User: The target is the chemotaxis protein CheW from Thiofilum, possibly just one domain of it: MSVETASANVVSSTTPLTQFYYQVGTHALLLEPDTLAEVLMQVSHSPLPFPPNWCKGLVAVRGDFYPLVDMHYILYGQTSTLQNPKLLWLKPAHSSAIVITCDSYPKALKFDNSPTPSTHDAPLPSWIHGVIHYNDKTLLLADHQTLIQRLMQATHL

The starting nanobody is: QVQLVESGGGSVQAGGSLRLSCAASGKTSDIGAMGWFRQAPGKEREGVAALNSFGPNTYYADSVKGRFTVSLDNAKNTVYLQMNSLKPEDTALYYCAASTTAGAEWFYKPTAPYWGQGTQVTVSA

The predicted pose of the binder on its target:
């Protein structure tokens, strides 16, 4: 099993900083600076009995088990049809970790200037607290701690 | 259980506007999607507008696109339907609905476990 870790860095908006985003369909989600992220290579998942609709099973990472979250289901309400989804282990500072599916490996963005907040016409779920534009890319500002809290509260596990 | 209470229906002339509200109470953490359906006399109930409470996507019937807007106030667990440029054919009993699944299919093939009692919208020519 191969693991690649993305580092969270500088929170100051007055200096250039590198953040990472991941893609799910047409949405790009910006990782919080204080959330640890690791790319998981060639892992399998084990089925759960009676899983929540968002859950594709459990993934073993270094001897611990984590729920596998179907991010297409989360964002679009439809189970993913990706043949080769990428798996990303996410650990927010103050919550349990999860593993998510996404379309491609995370990509770096360097913010040479401050990105601008955008007004979003459609309502945003509570775990997405804004939209920004940077270059030709629209990025959803994710709060994965809130997402995890909502997923655990929405289940009867 | 989840209880849904609609309000904001009424009578309006064609071209007018109305805003429907649906307050959810009870175990609202179970809700994955909320939306609006309508039923005119002699017709089947149809989806009007809905949103996924986990994602940023919304769904609309073709007949209302550009005129109706669905929105959500997470703090109040309240979904709204802003109806503009109303037409006589929009006359119907409007129902709030909520589903424990976030799938788009509940909008087109109803699987919502929770329904409101409905609020009448009447649009006169």
């Amino acid at each position: 099993m191969s693991v690649e870790t993305a580092s969270a860095n500088v929170v100051s908006s007055t200096t250039p900083l590198t953040q990472f985003y991941y893609q799910v369909g047409t949405h790009a989600l910006l990782l919080e600076p204080d959330t640890l992220a690791e790319v998981l290579m060639q892992v399998s998942h084990s089925p759960l009995p009676f899983p929540p609709n968002w859950c594709k099973g459990l993934v073993a990472v270094r001897g611990d088990f984590y729920p596998l979250v179907d991010m297409h289901y989360i964002l679009y309400g439809q189970t993913s049809t990706l043949q080769n989804p990428k798996l990303l282990w996410l650990k927010p500072a103050h919550s349990s970790a999860i593993v998510i599916t996404c379309d491609s490996y995370p990509k770096a963005l360097k913010f040479d200037n401050s990105p601008t907040p955008s007004t979003h016409d459609a309502p945003l779920p509570s775990w997405i607290h804004g939209v920004i534009h940077y270059n030709d890319k629209t990025l959803l500002l994710a709060d994965h701690q809130t997402l995890i809290q909502r997923l655990m509260q929405a289940t009867h596990l | 259980q989840v209880q849904l209470v609609e309000s904001g229906g009424g009578s309006v002339q064609a071209g007018g506007s109305l805003r429907l509200s649906c307050a959810a109470s009870g175990k609202t953490s179970d809700i994955g999607a909320m939306g609006w359906f309508r039923q005119a006399p002699g017709k089947e109930r149809e989806g009007v507008a809905a949103l996924n409470s986990f994602g940023p996507n919304t769904y609309y019937a073709d007949s209302v696109k550009g005129r109706f807007t669905v929105s959500l106030d997470n703090a109040k667990n309240t979904v709204y339907l802003q109806m503009n440029s109303l037409k006589p054919e929009d006359t119907a009993l409007y129902y709030c609905a909520a589903s424990t699944t976030a799938g788009a299919e509940w909008f087109y093939k109803p699987t919502a476990p929770y329904w409101g009692q409905g609020t009448q919208v009447t649009v006169s020519a």

Where is the site?

Reply: It spans the target's helical stretches at Tyr73 to Tyr76 and Leu147 to Ala154, loop residues including Trp54 and much of His120 to Ile128, and strand residues His27 and Leu140. Numbering is sequential along each chain, not by an antibody scheme. All structures and binding changes here are computed, not measured.

User: The first candidate is p.Ser53Ile/p.Thr101Asp, in CDR2 and CDR3. The starting design has no reliable pose, so its contacts are unknown. What happens?

Reply: Predicted affinity rises, and this becomes the baseline. Asp101 hydrogen-bonds to target Thr79, while Ile53 makes no lasting contact. The carboxylate may help anchor CDR3, but the swaps are not tested separately.

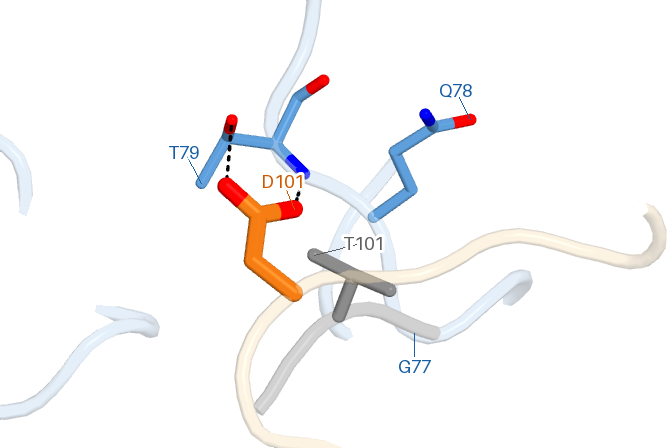
p.Thr101Asp near target Gly77, Gln78 and Thr79, with the earlier binder overlaid on the new pose (old side chain gray, new orange, target blue). Each close-up shows one of several predicted models, with close polar atoms joined by dashes; the description keeps to bonds found in a majority of the models.

User: What about p.Gly32Phe/p.Phe54Leu/p.Ala104Arg? In CDR1, Gly32 makes a backbone hydrogen bond to target Tyr73. Binder Phe54 makes one to target Trp127 and lies against Ile74 and Leu151. Ala104 has no steady partner.

Reply: It scores above the baseline and replaces it. The pose shifts, seating Phe32 against target Trp54 and Ala154. Leu54 keeps the Trp127 bond and meets target Ile74 and Arg150, which also bonds to binder Ile31's backbone. Arg104 only grazes the target. The new ring plausibly adds hydrophobic burial.

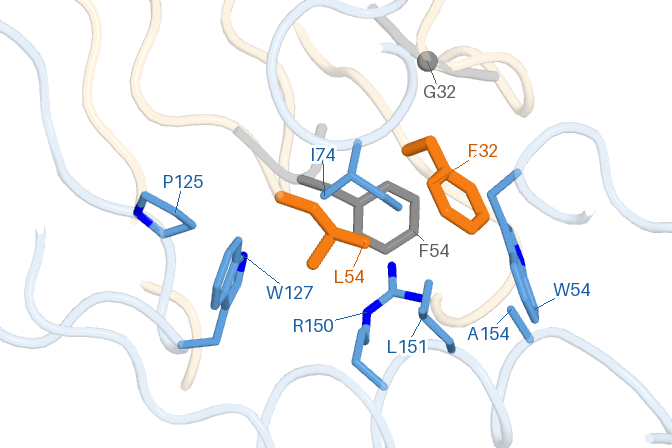
p.Gly32Phe/p.Phe54Leu among target Trp54, Ile74, Trp127, Arg150, Leu151 and Ala154.

User: And p.Ile31Trp/p.Phe32Val? Ile31's backbone holds target Arg150, and Phe32 rests on target Trp54 and Ala154.

Reply: Computed binding drops sharply, and no reliable pose remains. Valine may be too short to replace the ring, or tryptophan too bulky next door. The baseline stays.

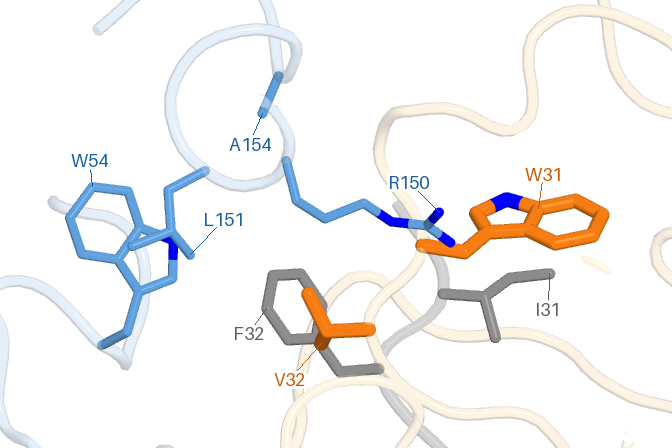
p.Ile31Trp/p.Phe32Val beside target Trp54, Arg150, Leu151 and Ala154.

User: How does p.Asp30Ser fare? This CDR1 aspartate only brushes target Ala154.

Reply: Predicted affinity is essentially unchanged, and the swap is not kept. Serine brushes the same residue, with small contact shifts in CDR2, so the charge seems to matter little.

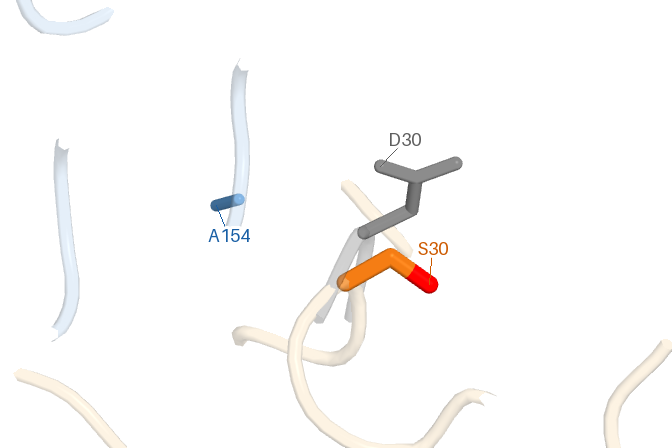
p.Asp30Ser next to target Ala154.

User: Consider p.Ser29Phe/p.Pro56Phe/p.Gly103Asp, one in each CDR. Ser29 touches target Gln153 and bonds through its backbone to Arg150. Pro56 sits on target His27 and Leu75, and Gly103 skims target Tyr73 and Gly77.

Reply: It outperforms the baseline in silico, and all three carry forward. Phe56 keeps proline's partners, adds target His120, Pro125, Ile128 and Leu140, and forms a backbone bond with Leu75. Phe29 adds packing on target Arg150, and Asp103 pairs backbones with target Gly77. Filling the largely nonpolar pocket around Phe56 is a likely contributor, though this candidate cannot separate the swaps.

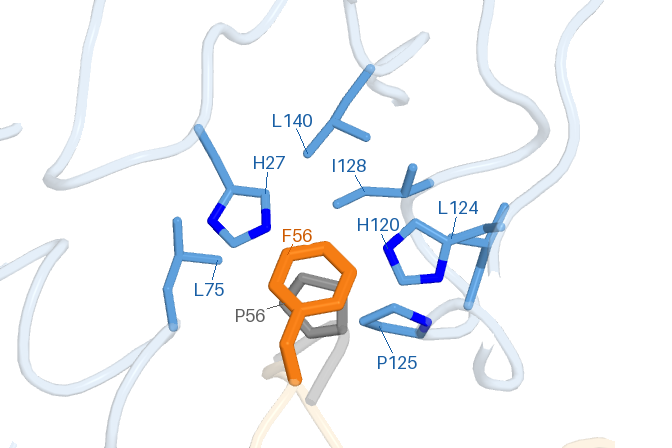
p.Pro56Phe amid target His27, Leu75, His120, Pro125, Ile128 and Leu140.

User: What of p.Asn57Phe/p.Ala102Asn/p.Asp103Thr? Asn57, in CDR2, contacts target Tyr76 and bonds to its backbone. Ala102 leans on target Tyr73 with a backbone bond, and Asp103 pairs with target Gly77.

Reply: It is expected to be a weaker binder and is dropped. Phe57 spreads over target Leu75 to Gly77, and Asn102 and Thr103 meet target Tyr73. The bonds to Tyr76 and Gly77 vanish, and Phe56 loses target Ile128, which the extra packing apparently cannot offset.

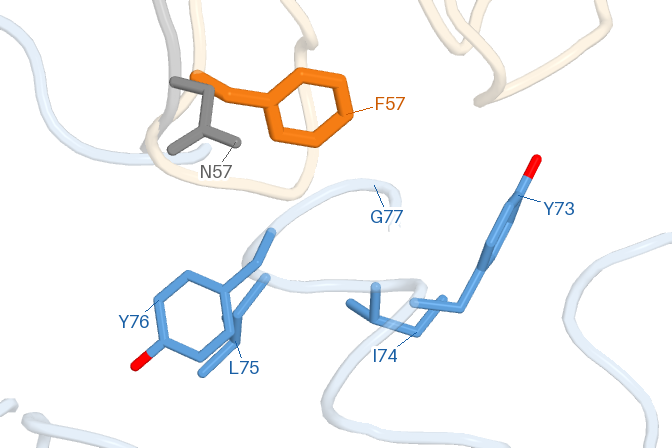
p.Asn57Phe along target Tyr73 to Gly77.

User: Suppose two positions revert, with p.Phe32Gly/p.Leu54Phe. Phe32 now touches target Trp54 and Leu151. Leu54 lies against target Trp127 and Arg150 and keeps its backbone bond.

Reply: That scores far below the baseline, which stays. Gly32 holds nothing, while Phe54 contacts target Leu147, Arg150 and Leu151. Binder Thr28, Phe29 and Ile31 all lose their backbone bonds to Arg150. The Phe32 and Leu54 pair therefore seems to keep CDR1 seated.

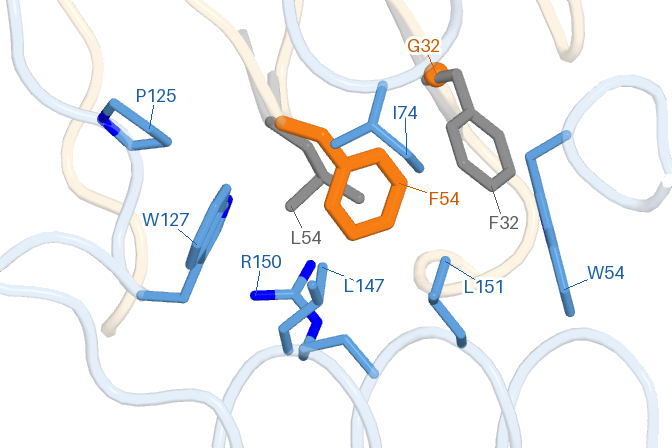
p.Phe32Gly/p.Leu54Phe near target Trp54, Trp127, Leu147, Arg150 and Leu151.

User: How about p.Phe29Asp/p.Ala102Ser? Phe29 covers target Arg150 and Gln153, with a backbone bond to the arginine, and Ala102 holds target Tyr73.

Reply: Predicted affinity falls steeply, so neither is kept. Asp29 retains only target Gln153, with no salt bridge to Arg150. Ser102 loses the Tyr73 bond, and Phe56 again loses target Ile128. Both polar replacements seem to loosen existing anchors.

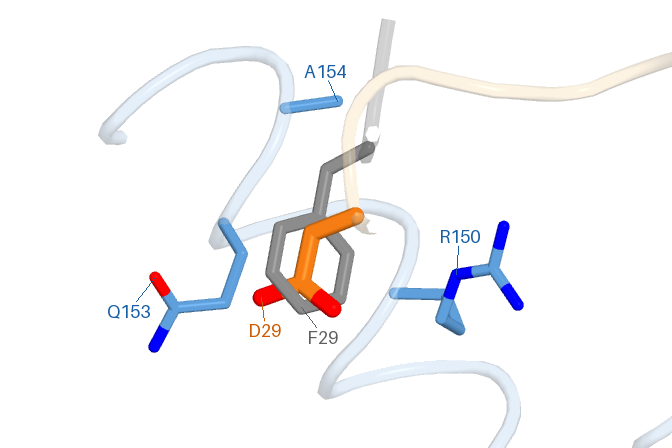
p.Phe29Asp by target Arg150, Gln153 and Ala154.

User: What does p.Gly55Ile do? This CDR2 glycine lightly touches target Ile74, Leu75 and Pro125.

Reply: Computed binding goes down heavily, leaving no dependable pose, and glycine stays. There may be no room for a branched side chain, or the loop may need backbone angles that glycine adopts easily.

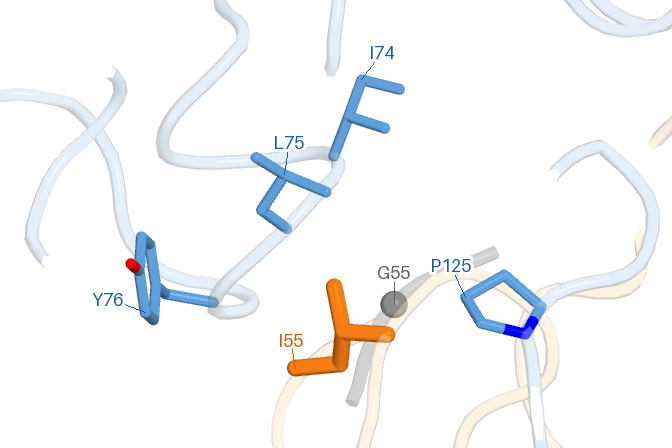
p.Gly55Ile near target Ile74, Leu75, Tyr76 and Pro125.

User: And p.Phe29Tyr/p.Ala102Glu/p.Asp103Glu? The old residues contact target Arg150 and Gln153, Tyr73, and Gly77, respectively.

Reply: It underperforms in silico and is set aside. Tyr29 keeps the backbone bond but moves its packing from target Arg150 to Ala154. Both glutamates lie against target Tyr73, the Gly77 bond goes, and Phe56 leaves target Ile128. These small losses may add up.

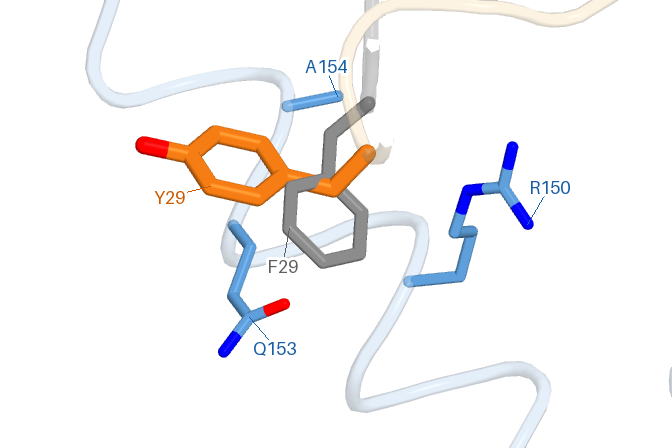
p.Phe29Tyr with target Arg150, Gln153 and Ala154.

User: Take p.Ile31Tyr/p.Asn57Val/p.Ala102Tyr. The old residues hydrogen-bond to target Arg150, Tyr76 and Tyr73, respectively.

Reply: This scores below the baseline and is not kept. Tyr31 preserves its backbone bond. Val57 still meets target Tyr76, and Tyr102 covers target Tyr73, Ile74 and Gly77, but both lose their hydrogen bonds, probably a poor trade. Phe56 loses target Ile128, as it does with each replacement of Ala102, though other swaps always accompany those.

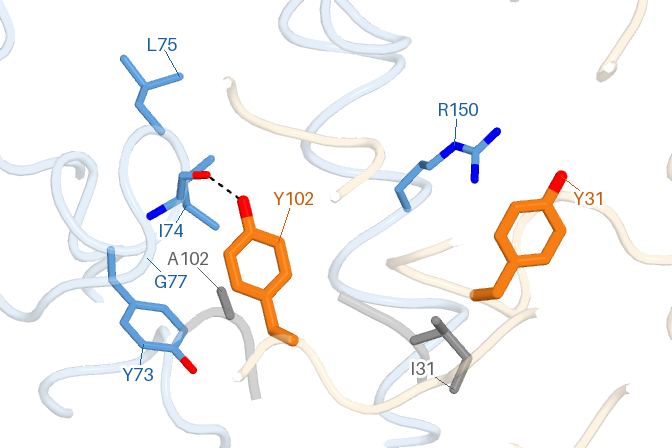
p.Ile31Tyr/p.Ala102Tyr near target Tyr73, Ile74, Gly77 and Arg150.

User: What about p.Phe56His? Phe56 occupies the target pocket lined by His27, Leu75, His120, Pro125, Ile128 and Leu140.

Reply: It is expected to be a much weaker binder, with no trustworthy pose, so phenylalanine stays. Histidine is smaller and more polar, and probably pays a price for burying its nitrogens among nonpolar side chains.

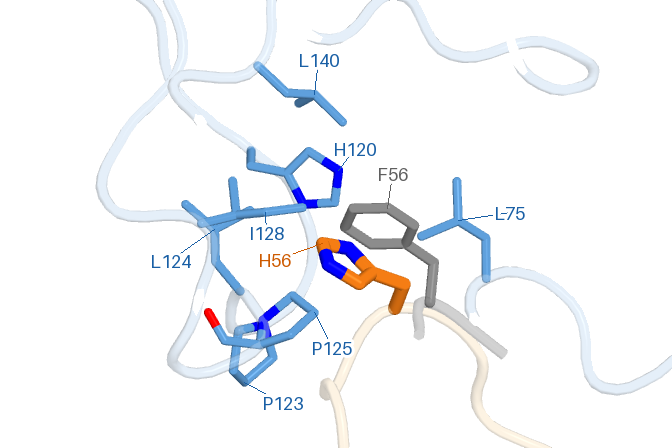
p.Phe56His overlaid on the earlier pose, near target Leu75, His120, Pro125, Ile128 and Leu140.

User: And p.Asn52Leu? This CDR2 asparagine hardly reaches target Tyr76 and Gly77.

Reply: Computed binding goes up, making this the baseline. Leu52 settles against target Tyr76. The gain belongs to this swap alone, likely because a nonpolar side chain suits the aromatic ring better than an amide with no bond to the target.

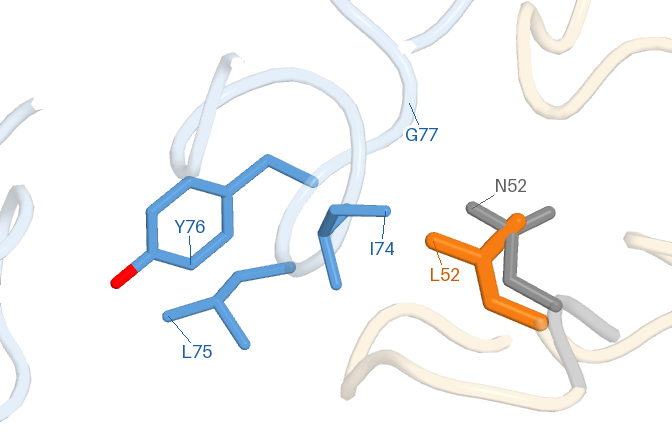
p.Asn52Leu beside target Ile74 to Gly77.

User: How does p.Asp30Tyr/p.Asn57Arg/p.Asp103Glu fare? Asp30 now rests on target Leu157, Asn57 bonds to target Tyr76, and Asp103 only skims target Tyr73 and Gly77.

Reply: It underperforms by a wide margin in silico and is dropped. The pose shifts, none of the new residues finds a steady partner, and Phe56 loses target His120. Losing Asn57's bond may contribute, but the cause is not isolated.

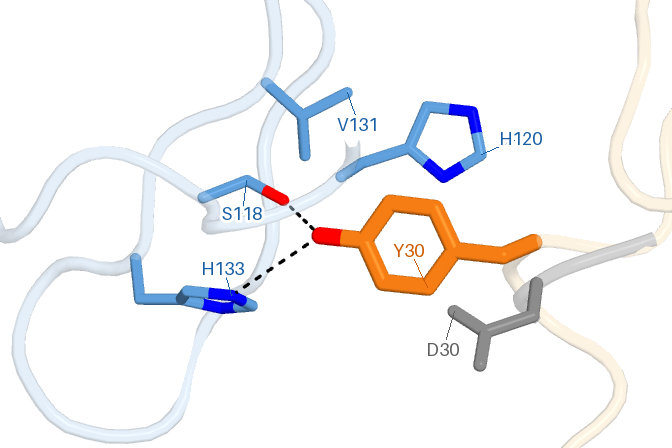
p.Asp30Tyr with target Ser118, His120, Val131 and His133, the earlier binder overlaid on the new pose.

User: What of p.Asp30Ser/p.Leu54Phe/p.Ala112Pro? Asp30 touches target Leu157, Leu54 meets target Trp127 and Arg150, and Ala112 in CDR3 has no steady contact.

Reply: Predicted affinity falls a long way, and the baseline holds. Ser30 and Pro112 have no lasting partners. Phe54 adds target Leu147, but Phe29 and Ile31 lose their bonds to target Arg150. The same loss accompanies the earlier return to Phe54, and Ser30 alone is neutral on an earlier baseline, so the ring may disturb the arginine. An effect of the proline cannot be excluded.

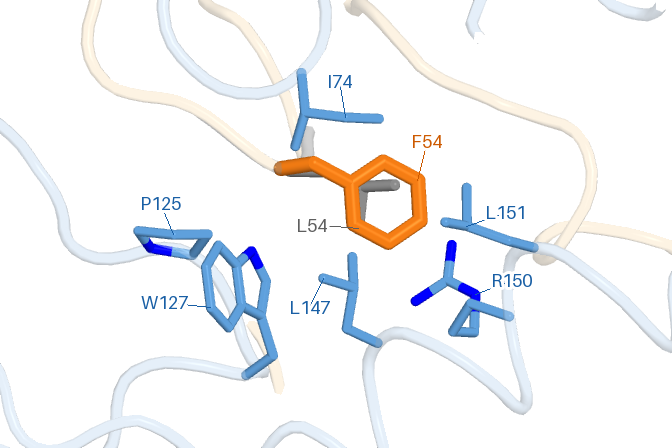
p.Leu54Phe among target Ile74, Trp127, Leu147, Arg150 and Leu151.

User: And p.Leu51Ile/p.Phe56Arg? Leu51, in CDR2, grazes target Pro123, and Phe56 fills its pocket.

Reply: It scores far below the baseline, has no reliable pose and is discarded. Putting a charge in that pocket is the likelier cause, consistent with the histidine result, although Ile51 is not tested alone.

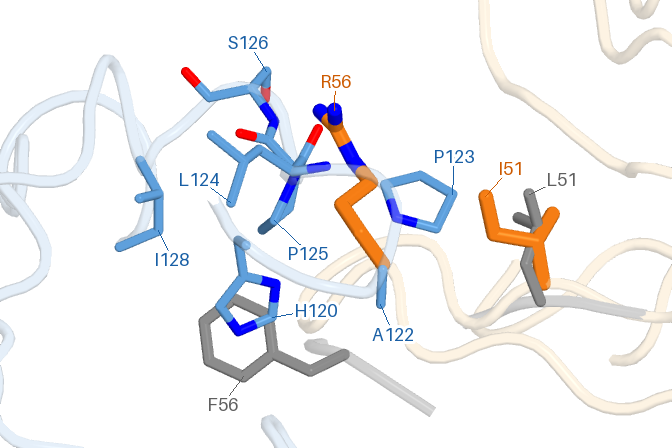
p.Leu51Ile/p.Phe56Arg overlaid on the earlier pose, near target His120, Pro123, Pro125 and Ile128.

User: Which design comes out best?

Reply: It is the p.Asn52Leu candidate, which has a confident modelled interface and scores far above the start. It carries p.Ser29Phe/p.Gly32Phe/p.Asn52Leu/p.Ser53Ile/p.Phe54Leu/p.Pro56Phe/p.Thr101Asp/p.Gly103Asp/p.Ala104Arg, giving: QVQLVESGGGSVQAGGSLRLSCAASGKTFDIFAMGWFRQAPGKEREGVAALLILGFNTYYADSVKGRFTVSLDNAKNTVYLQMNSLKPEDTALYYCAASTDADREWFYKPTAPYWGQGTQVTVSA

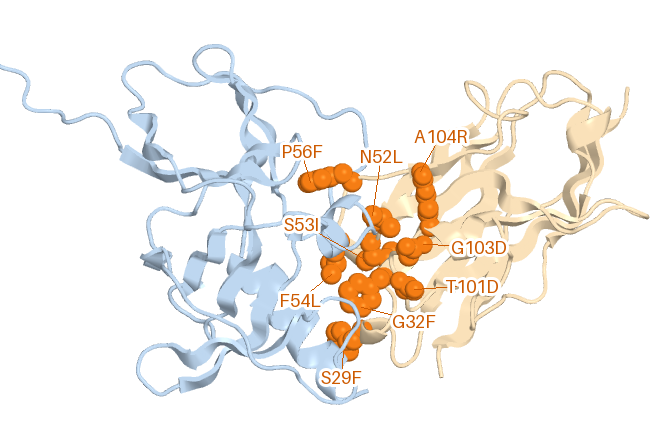
The whole final complex, with the target pale blue, the binder pale orange and side chains that differ from the start as orange spheres.

User: So what does this target want from a binder?

Reply: The predictions favor nonpolar packing framed by hydrogen bonds. In CDR2, that means phenylalanine at 56 in the target's Leu75 and Pro125 pocket, glycine at 55, and leucine at 52 against target Tyr76, all supported by single swaps.

The other preferences come from combined swaps and are less certain. They include Leu54 by target Trp127, Asn57 bonding to target Tyr76, and Phe32 on target Trp54 and Leu151. Phe29 lies over target Arg150, which the backbones of binder residues 28, 29 and 31 hold. In CDR3, Asp101 and a small Ala102 bond to target Tyr73.

The predictions disfavor polar or charged residues at binder position 56, bulk at 55, phenylalanine at 54, aspartate at 29, shrinking Phe32, and giving up hydrogen bonds for extra packing at 57 or 102.